The target is a Cro-like phage repressor.

Target sequence: MDSNKLKGKIVEKCYTQKILAKELGITPQALNSKINKRTQFTLDEVVKLTSILEIENPIEIFFTTCVPNKQREKKLN

Starting antibody Fv, numbered sequentially along each chain: VH: EVQLVQSGAEVKKPGESLRISCKGSGYKFYLHWTSWVRQMPGKGLEWMGRIDPLLRKTNYSPSFQGHVTLSADKSISTAYLQWSSLKASDTAIYYCARENFKKGYAMDSWGQGTLVTVSS VL: DIQMTQSPSSLSASVGDRVTITCRASQSIDDDLNWYQQKPGKAPKLLIYAASNLQSGVPSRFSGRLSGTDFTLTISSLQPEDFATYYCQQDYGNRYTFGQGTKVEIK

Co-folded model of the target and the binder:
Amino acid sequence: MDSNKLKGKIVEKCYTQKILAKELGITPQALNSKINKRTQFTLDEVVKLTSILEIENPIEIFFTTCVPNKQREKKLN
Amino acid sequence: EVQLVQSGAEVKKPGESLRISCKGSGYKFYLHWTSWVRQMPGKGLEWMGRIDPLLRKTNYSPSFQGHVTLSADKSISTAYLQWSSLKASDTAIYYCARENFKKGYAMDSWGQGTLVTVSS
Amino acid sequence: DIQMTQSPSSLSASVGDRVTITCRASQSIDDDLNWYQQKPGKAPKLLIYAASNLQSGVPSRFSGRLSGTDFTLTISSLQPEDFATYYCQQDYGNRYTFGQGTKVEIK
């Protein structure tokens, strides 16, 4: 999950974490833990957030792809 | 058009169970919280609780916690209010209402009400 | 839970009068207050959301204001169709409460 992209989408749509926590039926503190990757969103929460935030590519925000290290190439800085 | 259509009037005896329904149409039912509101004869409005059909989450007024159960079936866009054991004091009109998160969760569309009469 | 104290419990006024109904919250609730109208034998109808925003299709003679924990509904020029009971309702957090209602009677 890309925390910065999710926070950016919330601000872009003029919502607050308080409003989204109420929408998901959880506390603002519980939502903050999910946004900062201390806990995970459920699939149903992802579906609801995708719809209300009008997210075109939920995979890019909610699903981070990891590749095995031996298949990974690092780009030089 | 947004509409909420409730099940018909009920006449029951104390101790009986009952489930009443509220069917939403003209909107994505599963994306909205649905509230339930009681109005006893000659009295004001009392908020009972709310349900999210997608997340299957509920919030109850303390006055109704443990007395009623909210449920929903998102496949038929229907919310339910249920009693396992009715009391005479449950005689009232029961409304369902759609909450609109774009309007600060105001209840912007209401069902027509279901009259429940509980008498011995 | 948050108590909503609504006043007056009833009032009687003439067509054309300015009518003000108040609600006081027992704590700060930001602008998380709605106003509803209910006519006899009908479901409630949303008038004002988030303290001051007029619902679509509601006449402009209705307005809402807040000051701290005090909220007011104003009808600038009372019409015969405004005979009804009015309720405030807070939606701060996840457990809502209504005021006890104000019955408006037209002479």

All structures and changes in binding described here are predicted by computation rather than measured.

What happens with H:L55R/F101W, in heavy-chain CDR-H2 and CDR-H3? Predicted binding is essentially unchanged, so the starting design remains the baseline. H:Leu55 lies against the target's Leu24, Asp44, Glu45 and Lys48 (target residues carry no prefix). Arginine gives up Glu45 but adds a salt bridge to Asp44 and a hydrogen bond to the Leu24 backbone. H:Trp101 keeps the phenylalanine's contact with Tyr15 while losing Glu23 and Ile52, so gains and losses may cancel.

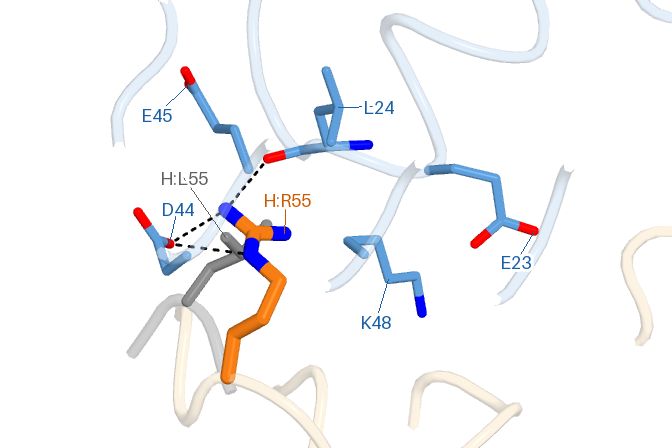
H:L55R, with the old side chain gray, the new one orange, and target residues including Leu24, Asp44 and Lys48 blue. These views use one predicted model apiece and draw its polar contacts as dashes; the text follows the consensus of the predictions, so the two can differ.

How does L:N94G, in light-chain CDR-L3, fare? The variant is about as likely to bind, by the model, and is not kept. The asparagine only grazes Lys22, and glycine makes no lasting contact. The hydrogen bond from L:Tyr96 to Lys22 also disappears, apparently at little cost.

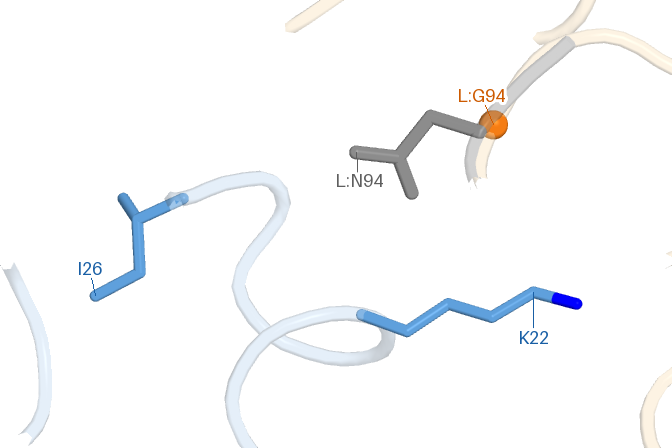
L:N94G with target Lys22 and Ile26.

What does H:L55F do in CDR-H2? Predicted binding is greatly reduced, and leucine stays. The model cannot place this variant reliably, so its contacts are unknown. A rigid aromatic ring may fit poorly where leucine and flexible arginine are accommodated.

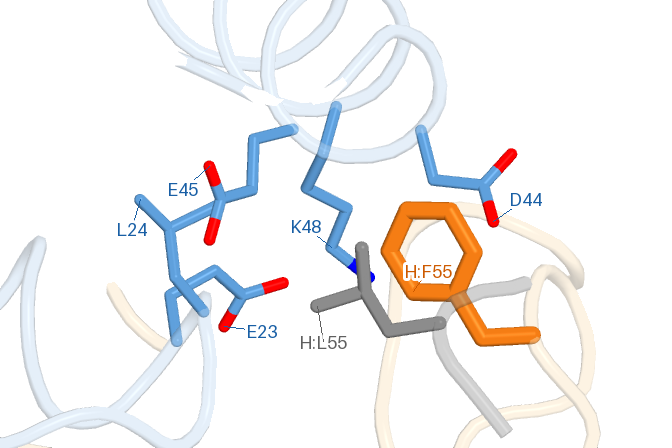
H:L55F with target Leu24, Asp44, Glu45 and Lys48.

What follows from H:W33D in CDR-H1? By the model, the variant is far less likely to bind, and it is dropped. H:Trp33 rests against Glu23 and Gly25 and hydrogen-bonds to the Glu23 backbone. No dependable structure emerges with aspartate, but losing both the ring and its hydrogen-bond donor, while adding negative charge near a glutamate, is plausibly costly.

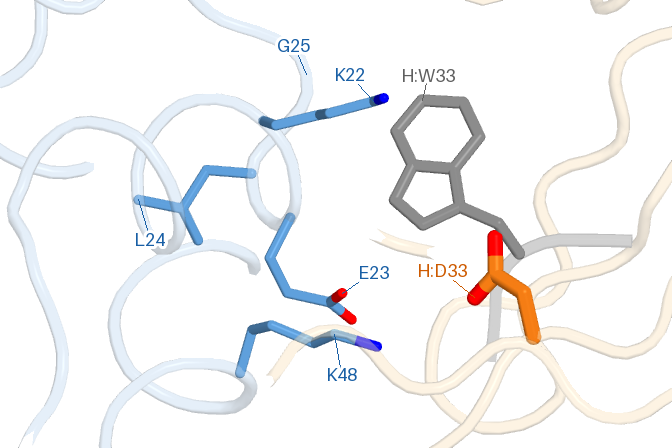
H:W33D with target residues including Glu23 and Gly25.

How does L:G93N in CDR-L3 compare with the baseline? Predicted binding is reduced, so glycine stays. Its backbone hydrogen bond to Lys22 gives way to a glancing contact, and L:Tyr96 loses its bond to the same lysine. Since unchanged variants also lose the latter, the disturbance at L:93 is the likelier cause.

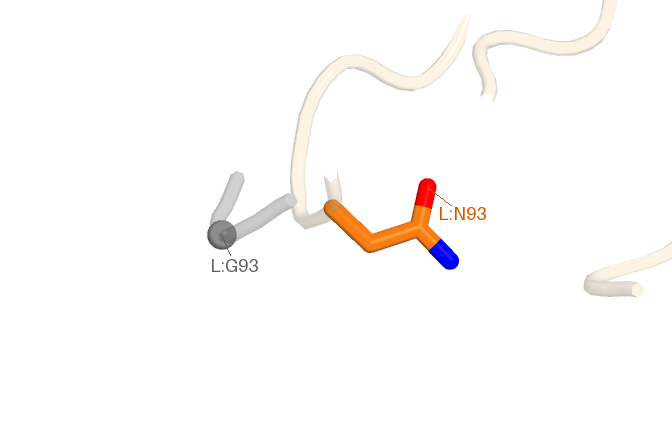
L:G93N, with no target residue near enough to be drawn.

What about H:W33Y/L:Y92W, in CDR-H1 and CDR-L3? The model makes this pair less likely to bind, and neither substitution is kept. H:Tyr33 preserves the hydrogen bond and packing with Glu23 but loses Gly25, and the L:Tyr96 bond again goes. Either aromatic at L:92 only brushes Lys18 and Lys22. The smaller ring at H:33 may be responsible, though this variant cannot separate the two.

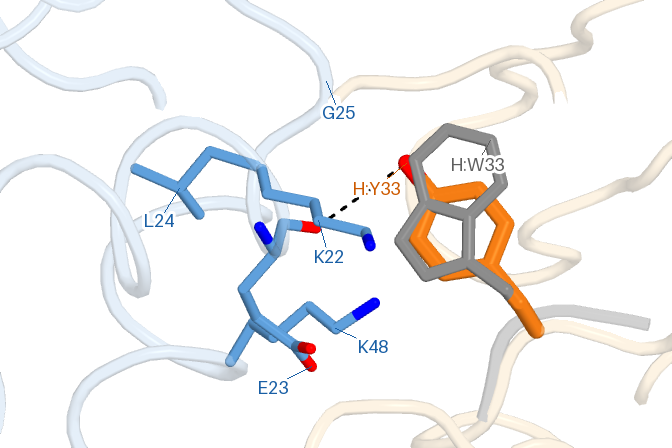
H:W33Y with target residues including Glu23 and Gly25.

Does H:K57R in CDR-H2 alter the prediction? Predicted binding stays about the same, as does the baseline. Lysine touches Gly25, whereas arginine reaches Ile26, bonds to the Leu24 backbone and forms a salt bridge with Glu45. It also approaches the positive Lys34, and that repulsion may offset the additions.

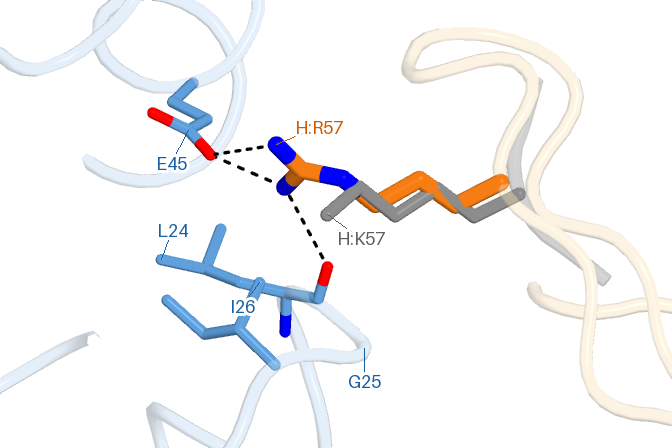
H:K57R with target Leu24, Gly25, Ile26 and Glu45.

What comes of H:D52Y/Y105F, in CDR-H2 and CDR-H3? Predicted binding falls sharply, and the pair is discarded. In the baseline, H:Asp52 forms a salt bridge with Lys48, while H:Tyr105 hydrogen-bonds to Glu23 and the backbones of Ile19 and Glu23. The variant removes both the charge and the hydroxyl. With no trustworthy structure and two simultaneous changes, the blame cannot be assigned.

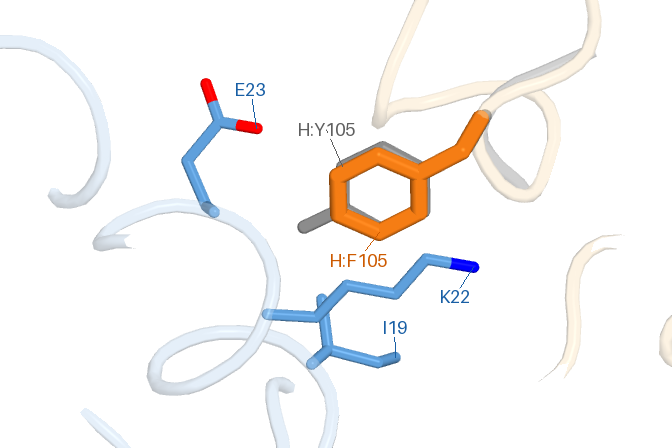
H:Y105F with target Ile19, Lys22 and Glu23.

How does H:Y105I in CDR-H3 turn out? It is far more likely to bind, by the model, and becomes the baseline. Isoleucine gives up the tyrosine's hydrogen bonds and simply lies against Lys22. That lysine changes partners, leaving L:Gly93 and L:Tyr96 for salt bridges with L:Asp32 and L:Asp91, while its backbone gains a hydrogen bond from H:Arg50. The smaller side chain may let Lys22 settle among the acidic residues, more than repaying the lost bonds.

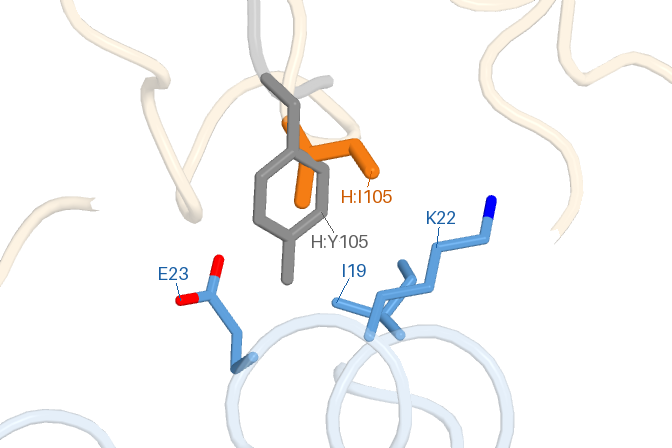
H:Y105I with target Ile19, Lys22 and Glu23.

With H:Ile105 in place, what does H:W33N/F101V do in CDR-H1 and CDR-H3? Predicted binding is greatly reduced, and the baseline stands. H:Asn33 loses the tryptophan's backbone bond and only skims Glu23 and Lys48. H:Val101 touches Tyr15 and Glu23 but no longer Ile52. The antibody shifts on the target, breaking the H:Arg50 bond and moving H:Leu55 off Leu24 and Glu45. This fits a need for tryptophan at H:33, although valine may contribute.

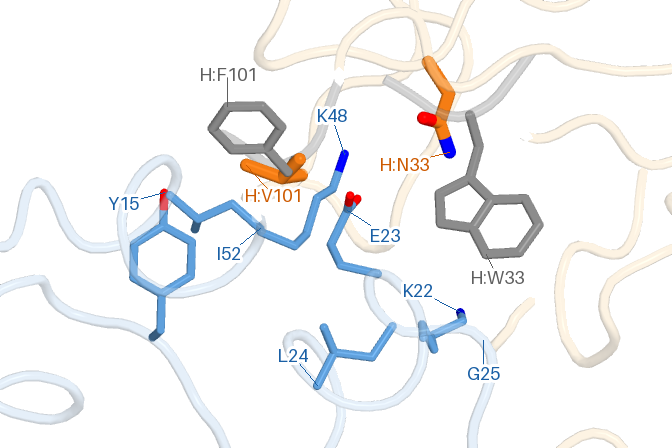
H:W33N/F101V with target residues including Tyr15, Glu23, Gly25 and Ile52.

What is the effect of H:K57L/L:D31N, in CDR-H2 and CDR-L1? The model sees little difference in binding, and the pair is left behind. H:Lys57, which in this baseline bonds to the Leu24 backbone, becomes a leucine in faint contact with Leu24 and Gly25. L:31 loses a marginal contact with Lys18. Neither interaction appears essential.

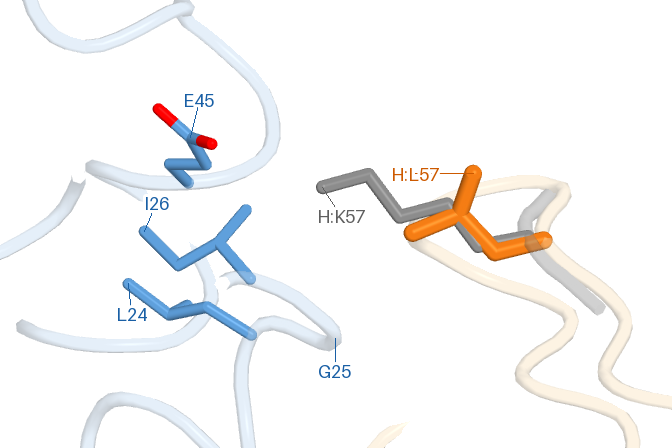
H:K57L with target Leu24, Gly25, Ile26 and Glu45.

What does L:Y92W in CDR-L3 do alone? It leaves predicted binding about level and is not adopted. Both rings make only fleeting contact with Lys22. This points to H:W33Y as the cause of the earlier pair's decline, though the baseline has since changed.

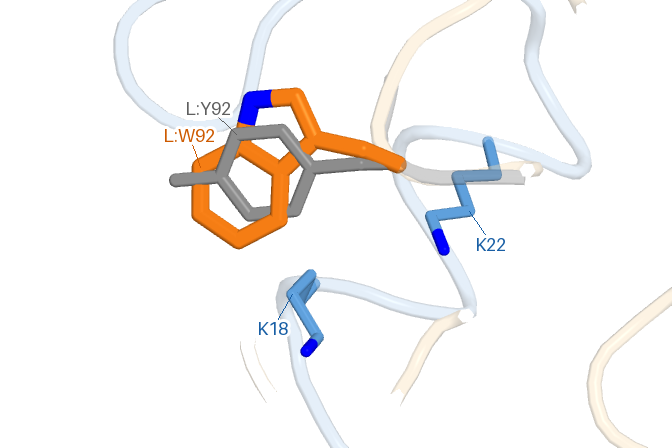
L:Y92W with target Lys18 and Lys22.

Where does L:D32S/N94Y, in CDR-L1 and CDR-L3, leave the design? It is about as likely to bind, by the model, so the baseline holds. Serine replaces salt bridges to Lys18 and Lys22 with a hydrogen bond to Lys18. Meanwhile L:Tyr94 settles against Ile26, which asparagine hardly reaches, and H:Arg56 gains a salt bridge to Asp44. These additions may compensate for the lost charge pairing.

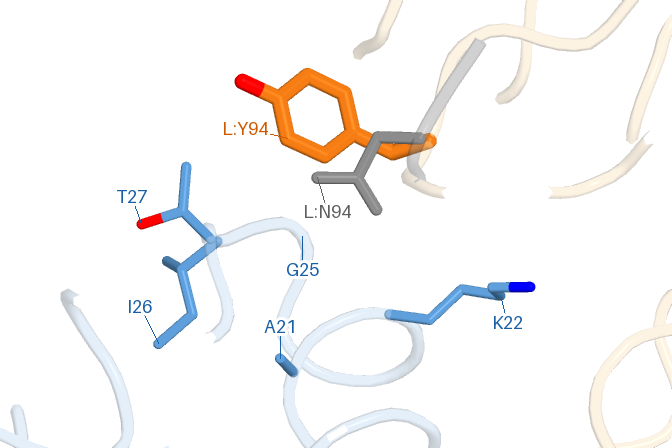
L:N94Y with target residues including Lys22, Gly25 and Ile26.

What results from H:F101L/L:G93D, in CDR-H3 and CDR-L3? Predicted binding is improved, and both substitutions join the baseline. Leucine contacts Glu23 and Ile52 just as phenylalanine does, and L:Asp93 has no stable partner, so the contacts do not explain the gain or credit either change. L:Gly93 has already lost its bond to Lys22, which may make it easier to replace than before.

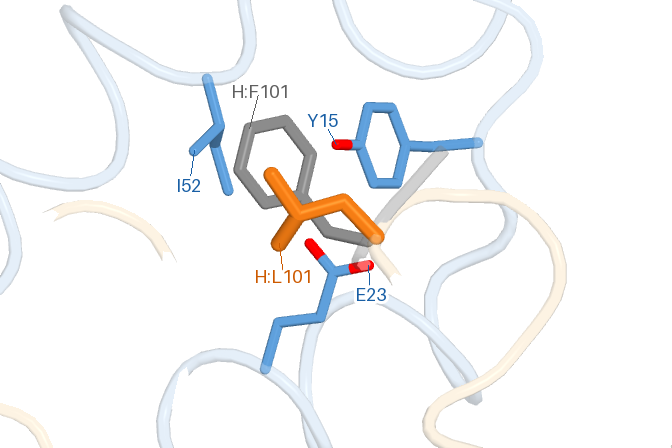
H:F101L with target Tyr15, Glu23 and Ile52.

How does L:Y92W/N94D in CDR-L3 perform? The model finds it more likely to bind, and it becomes the baseline. L:92 still only grazes Lys22, and neither residue at L:94 holds a contact, leaving no direct explanation. Extra negative charge may suit the target's nearby lysines, consistent with L:Y92W doing little alone, but L:N94D is not tested separately.

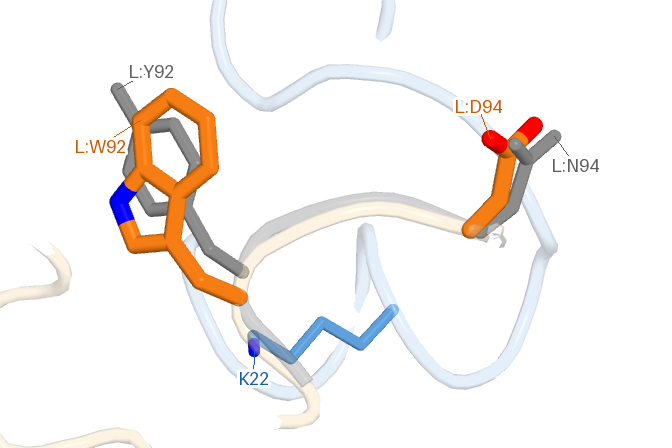
L:Y92W/N94D with target Lys22.

The best design overall carries H:F101L/Y105I and L:Y92W/G93D/N94D. Its predicted binding is greatly improved over the start, and its interface is modelled with confidence.

Final sequence: VH: EVQLVQSGAEVKKPGESLRISCKGSGYKFYLHWTSWVRQMPGKGLEWMGRIDPLLRKTNYSPSFQGHVTLSADKSISTAYLQWSSLKASDTAIYYCARENLKKGIAMDSWGQGTLVTVSS VL: DIQMTQSPSSLSASVGDRVTITCRASQSIDDDLNWYQQKPGKAPKLLIYAASNLQSGVPSRFSGRLSGTDFTLTISSLQPEDFATYYCQQDWDDRYTFGQGTKVEIK

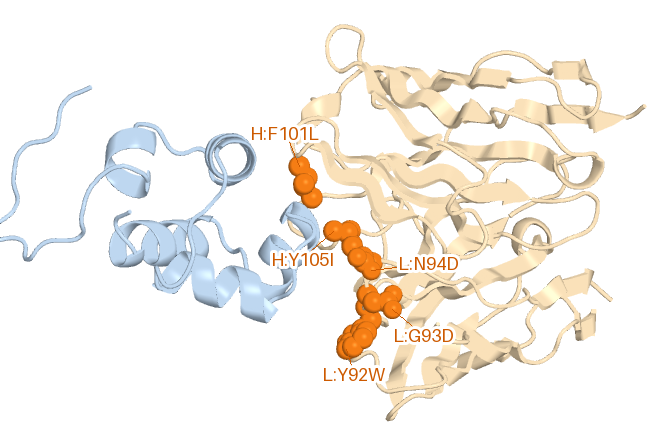
The whole final complex, with the target pale blue, the antibody pale orange and side chains that differ from the start as orange spheres.

The predictions favor a binder that meets this target's lysines with acidic side chains. In the final design, L:Asp30, L:Asp31 and L:Asp32 pair with Lys18, L:Asp32 and L:Asp91 with Lys22, and H:Asp52 with Lys48, although L:31 and L:32 each tolerate a neutral residue in paired substitutions. Aspartates at L:93 and L:94 accompany further gains without steady contacts. The clearest single preference is at H:105, where compact, nonpolar isoleucine against Lys22 is strongly favored over tyrosine.

They also favor tryptophan at H:33, bonding to the Glu23 backbone and covering Gly25, and leucines at H:55, against Leu24 and the helix bearing Asp44 and Lys48, and at H:101, against Glu23 and Ile52. They argue against smaller residues at H:33, phenylalanine at H:55, the H:D52Y/Y105F pair, and asparagine at L:93 while that backbone holds Lys22. Added hydrogen bonds or salt bridges alone, as with arginine at H:57, do not ensure better predicted binding.